# Mutations in a nanobody directed at SpoIIID

The helical site on the bacterial sporulation transcriptional regulator SpoIIID poses a problem of mixed chemistry. Lysines and glutamates lie among aromatic rings, so a binder has to cover nonpolar surface while leaving the neighbouring charges paired or open to water. All structures and binding effects described here are computed predictions, not measurements.

Target sequence: MHDYIKERTIKIGKYIVETRKTVRVIAKEFGVSKSTVHKDLTERLPNINPELANQVKQILDYHKSIRHLRGGEATRKKYKQSTKKEAVNK

Starting nanobody (VHH) sequence: EVQLVESGGGVVQPGRSLRLSCAASGFTFDVYNMHWVRQAPGKGLEWIGNINLFGGTNYNPSLKSLVTISRDDSTNTLYLQMNSLRAEDTAIYYCARGPPGDSTDISLFDSWGKGTLVTVSS

Co-folded model of the target and the binder:
């Protein structure tokens, strides 16, 4: 568990730096919760690899800044149901 | 520029073993889920298996006694070991890059090699 969490944290950190994807997308792709990804990147990663954590922080701050510029997702009437249309069970 | 280059294909006798390699470049190999897929003459694509970024493997149940997938993250290389080959294993073998999860949905694989032909014939 502990070794796995450390390895997962580093790999998620590398992945976000390469792809610049959002926490939501990364969580879906890795099959973990958004809170787990956020905790990995903001709490665990700085203690494991500070330089990588700094790069990740810049990306997370950028995502936060553009969310404010877009006026927030809640005001744009997103899908109300979490029902997926396809590929969920393929 | 993501590149996947398969090698190790060729003509082999039935009952023999063969190891295929896939050299990866242009991306951070050790954070991706990697897959092998094959296509026999006149058939559709058949997923063989994957190895995830943590080294865990999953195999097509119909093939799992035949194949072993491994990866070497220090050389950015994916491997497929095939044993006890039969004529029905004749196919083009592809490596592909998938999302980090353990999806077997081939439509989600975003990068593919050109494939390497394996012909099992006496």

Numbering is sequential along each chain and follows no antibody scheme. In the starting model, the binder's CDR1 loop meets target Lys11, Lys14, Tyr15 and Glu18. CDR2 lies against target Tyr4, Glu7, Arg8, Lys11 and Phe30, and CDR3 reaches Tyr15, Glu29 and Phe30. Each design is made from, and compared with, the current lead, meaning the best design so far.

## Asp30Gly

Following Asp30Gly, predicted binding is greatly reduced. Asp30 in CDR1 forms salt bridges with target Lys11 and Lys14, and its backbone hydrogen-bonds to Lys11. With glycine, the binder cannot be placed reliably on the target. Loss of the charge pairing is a likely cause, although added loop flexibility may contribute. The starting design remains the lead.

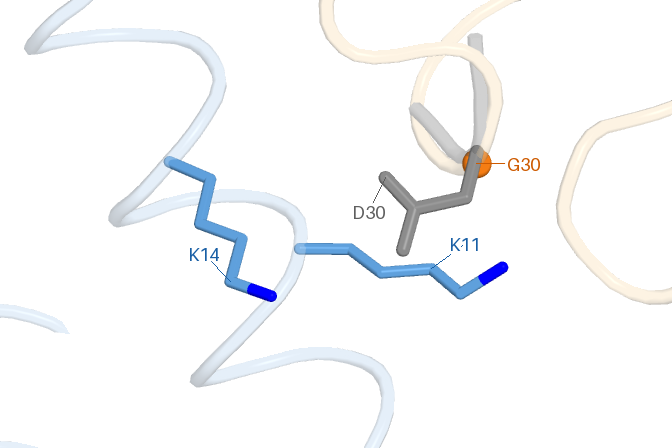
Asp30Gly beside target Lys11 and Lys14, with the old side chain gray, the new residue orange and target residues blue. Here and below, any dashes link polar atoms that lie close in one sampled model; the discussion ignores those that don't recur across predictions.

## Thr104Val + Leu108Ser

With Thr104Val + Leu108Ser, the nanobody is predicted to bind more tightly. Neither CDR3 position touches the target consistently before or after mutation, so contacts do not explain the gain, and neither mutation can be credited alone. Both are carried forward.

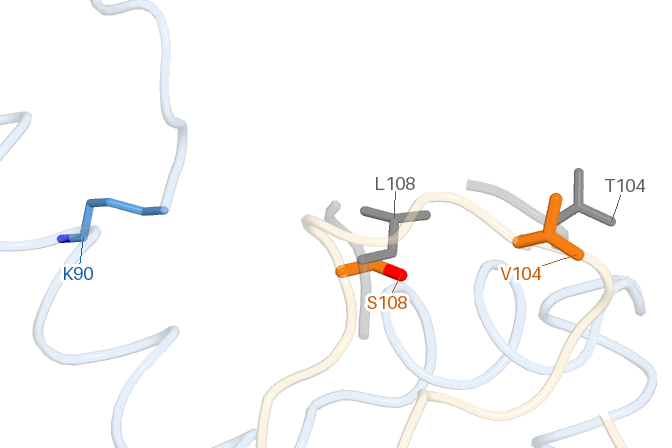
Thr104Val + Leu108Ser, shown with target Lys90.

## Phe54Lys + Pro100Thr

For the Phe54Lys + Pro100Thr variant, predicted affinity falls sharply. In the current lead, Phe54 of CDR2 rests against target Tyr4, Glu7, Arg8 and Lys11, while Pro100 of CDR3 meets target Tyr15, Glu29 and Phe30. The variant has no well-defined binding mode. Lysine may be repelled by the basic residues, and threonine may loosen the loop, but the effects cannot be separated. Neither is kept.

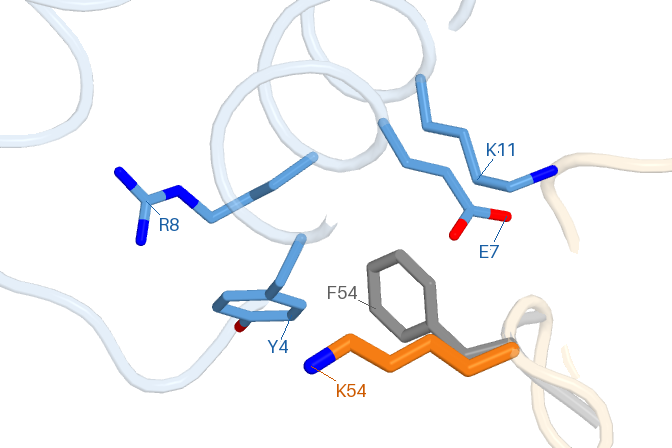
Phe54Lys laid onto the earlier design's pose, with target Tyr4, Glu7, Arg8 and Lys11.

## Tyr32Gln + Leu53Glu

In the Tyr32Gln + Leu53Glu variant, the binder's modelled hold is much weaker. Tyr32 of CDR1 ordinarily lies against target Tyr15 and hydrogen-bonds to Glu18, and Leu53 of CDR2 contacts target Lys11 and Phe30, with a backbone hydrogen bond to Lys11. No dependable complex emerges after mutation, plausibly because both polar replacements cover aromatic surface poorly. The lead is unchanged.

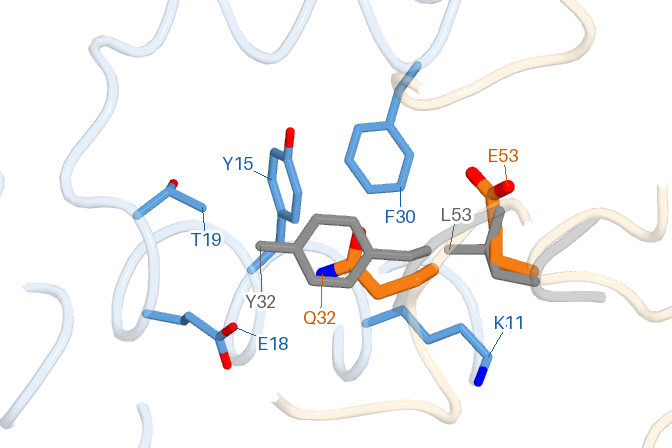
Tyr32Gln + Leu53Glu laid onto the earlier design's pose, with target Lys11, Tyr15, Glu18, Thr19 and Phe30.

## Thr28Asn + Val31Asp

The computed verdict on Thr28Asn + Val31Asp is a severely impaired binder. In CDR1, Thr28 hydrogen-bonds to target Glu18 through both backbone and side chain, and Val31 nestles against target Lys11, Lys14 and Tyr15. The variant's placement is uncertain. Despite the nearby lysines, aspartate may be costly to bury in valine's place, and asparagine may miss threonine's bonding geometry. Both are dropped.

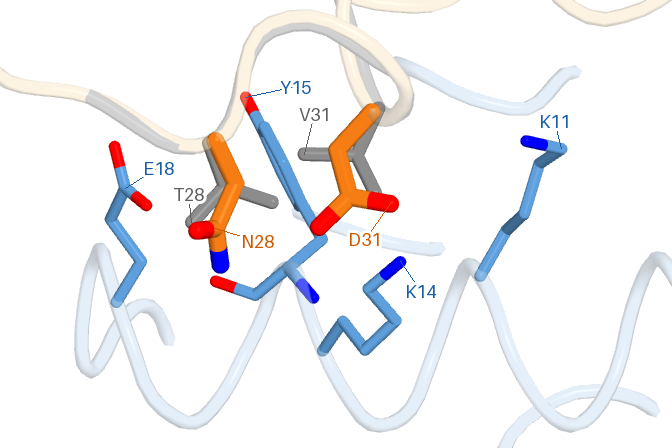
Thr28Asn + Val31Asp laid onto the earlier design's pose, with target Lys11, Lys14, Tyr15 and Glu18.

## Leu53Tyr + Pro99Tyr

In terms of binding, Leu53Tyr + Pro99Tyr is expected to make the design far inferior to the current lead. In that lead, Leu53 sits against target Lys11 and Phe30, and Pro99 of CDR3 against target Glu29. The variant settles into no trustworthy arrangement, perhaps because one or both bulky rings crowd the interface. The pair is discarded.

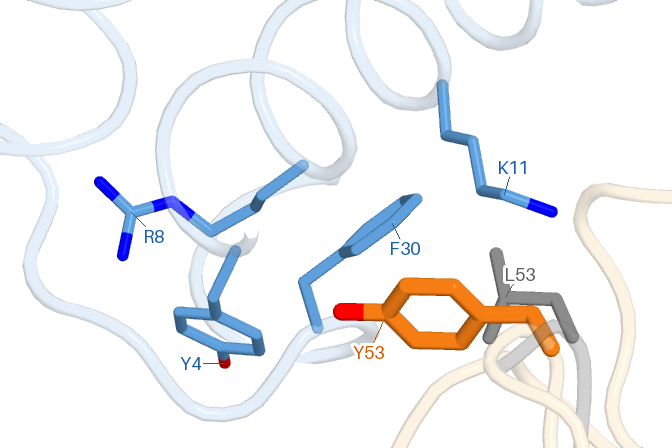
Leu53Tyr with target Tyr4, Arg8, Lys11 and Phe30.

## Leu53Phe + Pro100Met

Following Leu53Phe + Pro100Met, computed binding is strongly reduced. Both original residues touch target Phe30, whereas the variant cannot be positioned with confidence. Since both replacements are nonpolar, hydrophobicity alone appears insufficient, and shape or rigidity probably matters at one position or both. The lead stands.

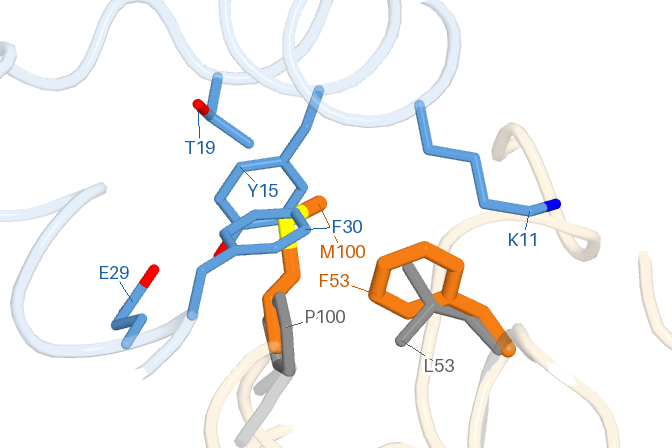
Leu53Phe + Pro100Met laid onto the earlier design's pose, with target Lys11, Tyr15, Thr19, Glu29 and Phe30.

## Asp30Gln + Pro100Met

With Asp30Gln + Pro100Met, the nanobody is predicted to bind far more loosely. Glutamine removes the charge that pairs with target Lys11 and Lys14, and flexible methionine replaces the ring beside target Tyr15, Glu29 and Phe30. The bound geometry becomes unresolved, and either mutation could be responsible. Neither is retained.

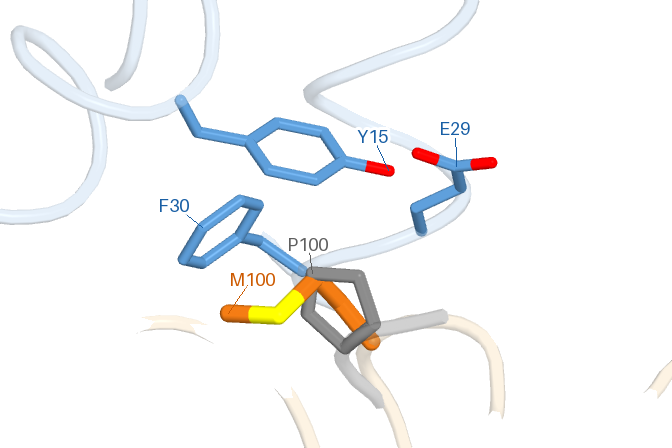
Pro100Met laid onto the earlier design's pose, with target Tyr15, Glu29 and Phe30.

## Gly101Thr

For the Gly101Thr variant, predicted affinity rises. Gly101 in CDR3 makes a backbone-to-backbone hydrogen bond with target Glu29, and threonine exchanges this for close packing against the same residue. A small branched side chain may add useful surface while restraining the loop. This design becomes the current lead.

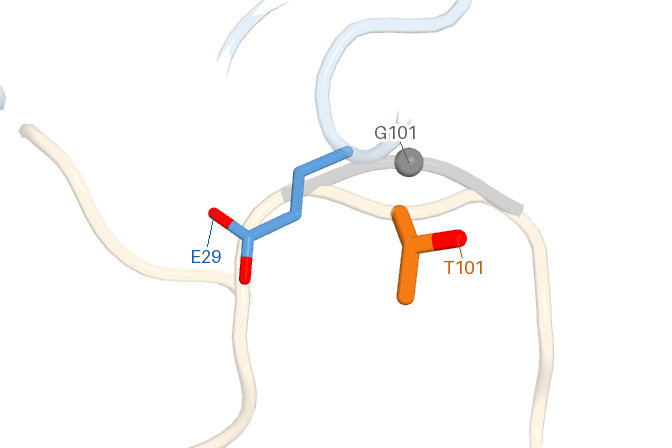
Gly101Thr with target Glu29.

## Thr101Tyr

In the Thr101Tyr variant, the binder's predicted hold is much weaker. Tyrosine still lies against target Glu29 and even restores the backbone hydrogen bond, so the contacts do not account for the loss. A large ring may simply suit this loop position poorly. Thr101 stays.

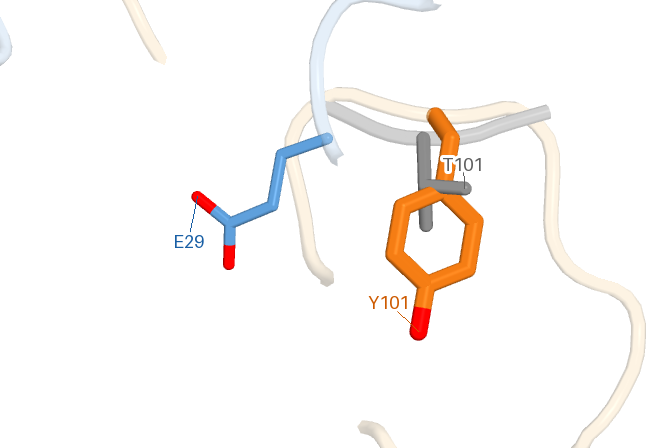
Thr101Tyr with target Glu29.

## Leu53Pro

The computed verdict on Leu53Pro is an impaired binder. Proline still touches target Lys11 but loses leucine's backbone hydrogen bond to it and the contact with target Phe30. The binder shifts, so that its Phe54 reaches Phe30 and its Tyr32 no longer hydrogen-bonds to target Glu18. Proline's short reach and constrained backbone may thus disturb a neighbouring loop as well as its own. Leu53 is retained.

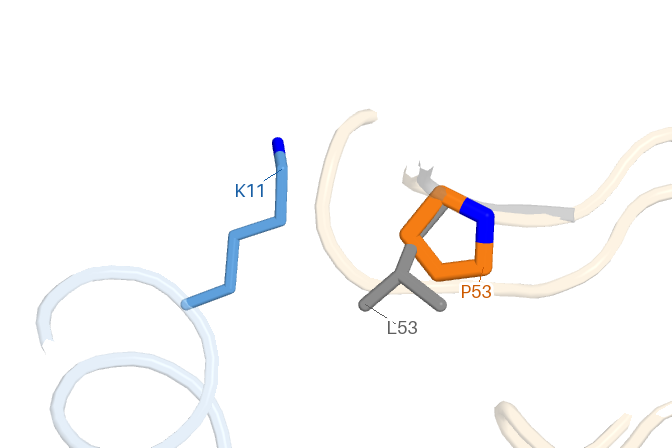
Leu53Pro with target Lys11, the old binder laid onto the new pose.

## Asp30Gln + Arg97Asn

In terms of binding, Asp30Gln + Arg97Asn is expected to leave the design inferior to the current lead. Gln30 keeps the backbone hydrogen bond to target Lys11 but forms no salt bridges, and binder Val31 loses contact with target Lys14. In CDR3, Arg97 only grazes target Glu18, and Asn97 makes no lasting contact. Lost charge pairing would agree with Asp30Gly, although position 97 may contribute. Both mutations are dropped.

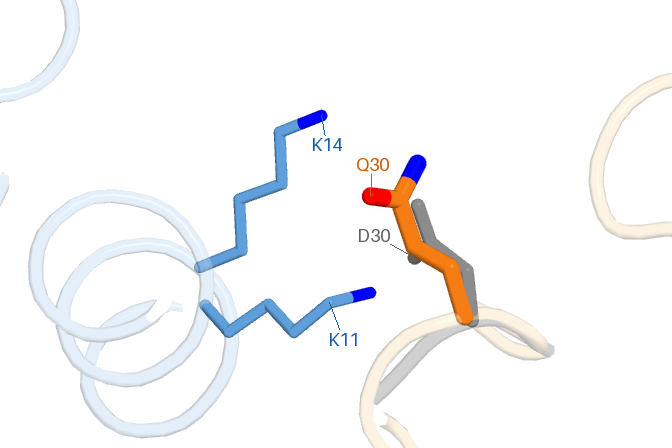
Asp30Gln with target Lys11 and Lys14.

## Met34Leu + Gly98Ser

Following Met34Leu + Gly98Ser, predicted binding is enhanced. Neither position 34 in CDR1 nor position 98 in CDR3 steadily engages the target in either design, and binder Pro100 even loses its contact with target Glu29. The contacts leave the gain unexplained, though better internal support for the loops is possible. The pair joins the current lead.

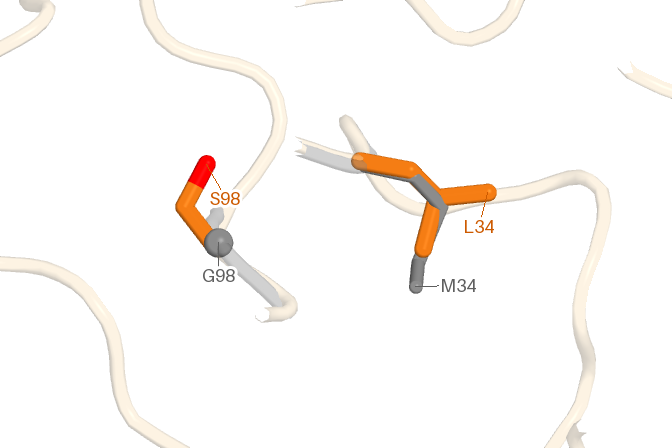
Met34Leu + Gly98Ser, with no target residue close enough to be drawn.

## Tyr32Ile

With Tyr32Ile, the nanobody is predicted to bind far more loosely. Tyrosine offers a ring to target Tyr15 and a hydrogen bond to target Glu18. Isoleucine has neither ring nor hydroxyl, and the variant has no reliable bound orientation. This single mutation suggests that aliphatic bulk cannot substitute for tyrosine, which is kept.

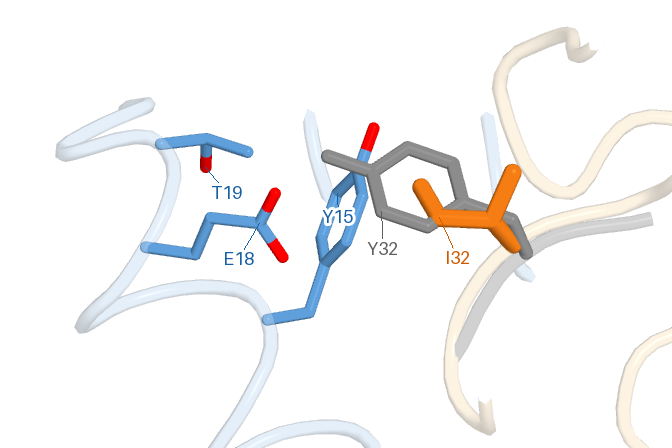
Tyr32Ile with target Tyr15, Glu18 and Thr19.

## Val31Leu + Thr101Ser

For the Val31Leu + Thr101Ser variant, computed affinity falls. Leu31 meets target Lys11, Lys14 and Tyr15 as valine does, and Ser101, like Thr101 in the current lead, merely brushes target Glu29. However, binder Asp30 loses its salt bridge to target Lys14, and binder Tyr32 its hydrogen bond to target Glu18. The longer leucine may displace its neighbours, but its effect is not isolated. The lead is unchanged.

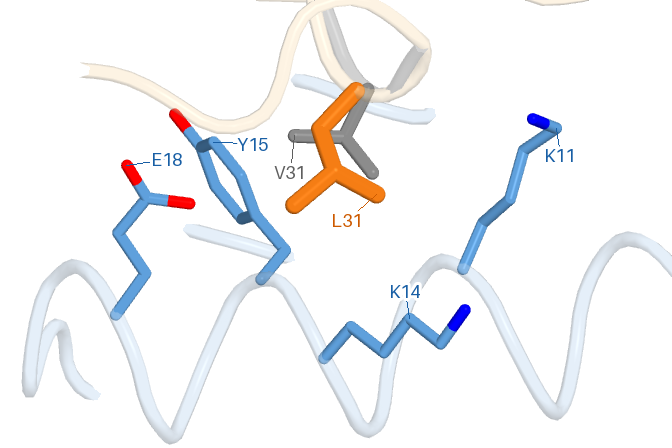
Val31Leu with target Lys11, Lys14, Tyr15 and Glu18, the old binder laid onto the new pose.

## Leu53Glu

In the Leu53Glu variant, the binder's modelled hold is much weaker. Glutamate stays against target Lys11 and makes a backbone hydrogen bond to it that the current lead lacks, while binder Pro100 regains contact with target Glu29. Yet position 53 no longer touches target Phe30, and binder Tyr32 loses its hydrogen bond to target Glu18. Covering the aromatic ring appears more valuable than placing another acid near the lysine. Leucine stays.

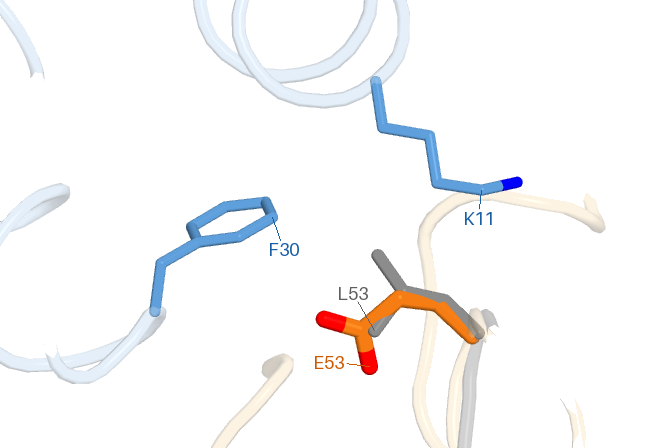
Leu53Glu with target Lys11 and Phe30.

## Phe54Trp + Pro100Asn

The computed verdict on Phe54Trp + Pro100Asn is a severely impaired binder. Trp54 keeps contact with target Lys11 but gives up Tyr4, Glu7 and Arg8. Asn100 touches target Glu29 and Phe30 in place of Tyr15 and Phe30, and binder Pro99 parts from Glu29. A poorly fitting indole, reduced cover of Tyr15, or both could explain the loss. Neither mutation is kept.

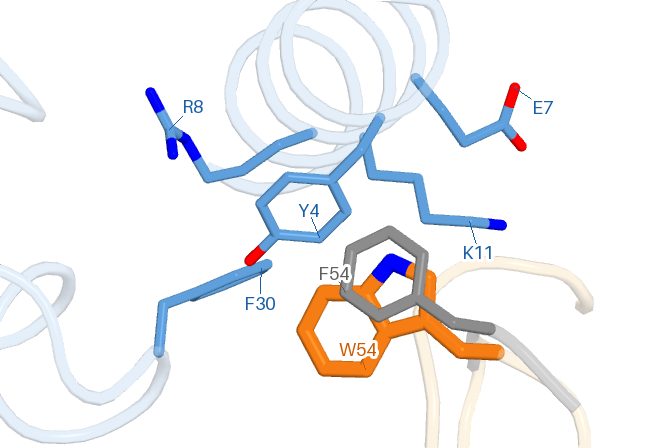
Phe54Trp with target Tyr4, Glu7, Arg8, Lys11 and Phe30.

## Met34Leu + Gly98Ser + Gly101Thr + Thr104Val + Leu108Ser

The best design overall combines these mutations. It is predicted to bind far better than the starting nanobody, and its interface is modelled with confidence.

Final sequence: EVQLVESGGGVVQPGRSLRLSCAASGFTFDVYNLHWVRQAPGKGLEWIGNINLFGGTNYNPSLKSLVTISRDDSTNTLYLQMNSLRAEDTAIYYCARSPPTDSVDISSFDSWGKGTLVTVSS

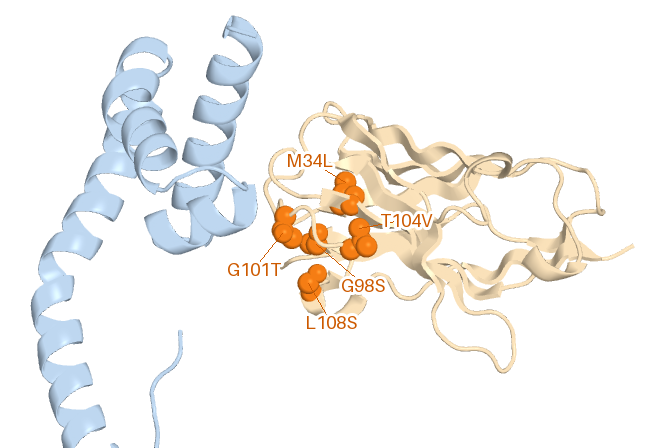
The whole final complex, with the target pale blue, the binder pale orange and side chains that differ from the start as orange spheres.

The predictions favor a CDR1 that matches the site's mixed chemistry: an acidic Asp30 for target Lys11 and Lys14, a compact Val31 against those lysines and Tyr15, and an aromatic Tyr32 that meets target Tyr15 and, together with binder Thr28, hydrogen-bonds to Glu18. Elsewhere they favor well-fitted nonpolar side chains, with Leu53 against target Lys11 and Phe30, Phe54 against target Tyr4, Glu7, Arg8 and Lys11, Pro99 against target Glu29, and Pro100 against target Tyr15 and Phe30. Single mutations support the preferences at binder positions 30, 32 and 53, whereas the others rest on paired mutations and are less certain.

The changes to avoid are removing the charge at position 30, replacing Tyr32, putting an acid or proline at 53 and placing a large ring at 101. Designs that enlarge the nonpolar contact residues also fare poorly. The predicted gains come from keeping that interface, using a small branched threonine at 101, and adjusting loop positions that make no steady contact with the target.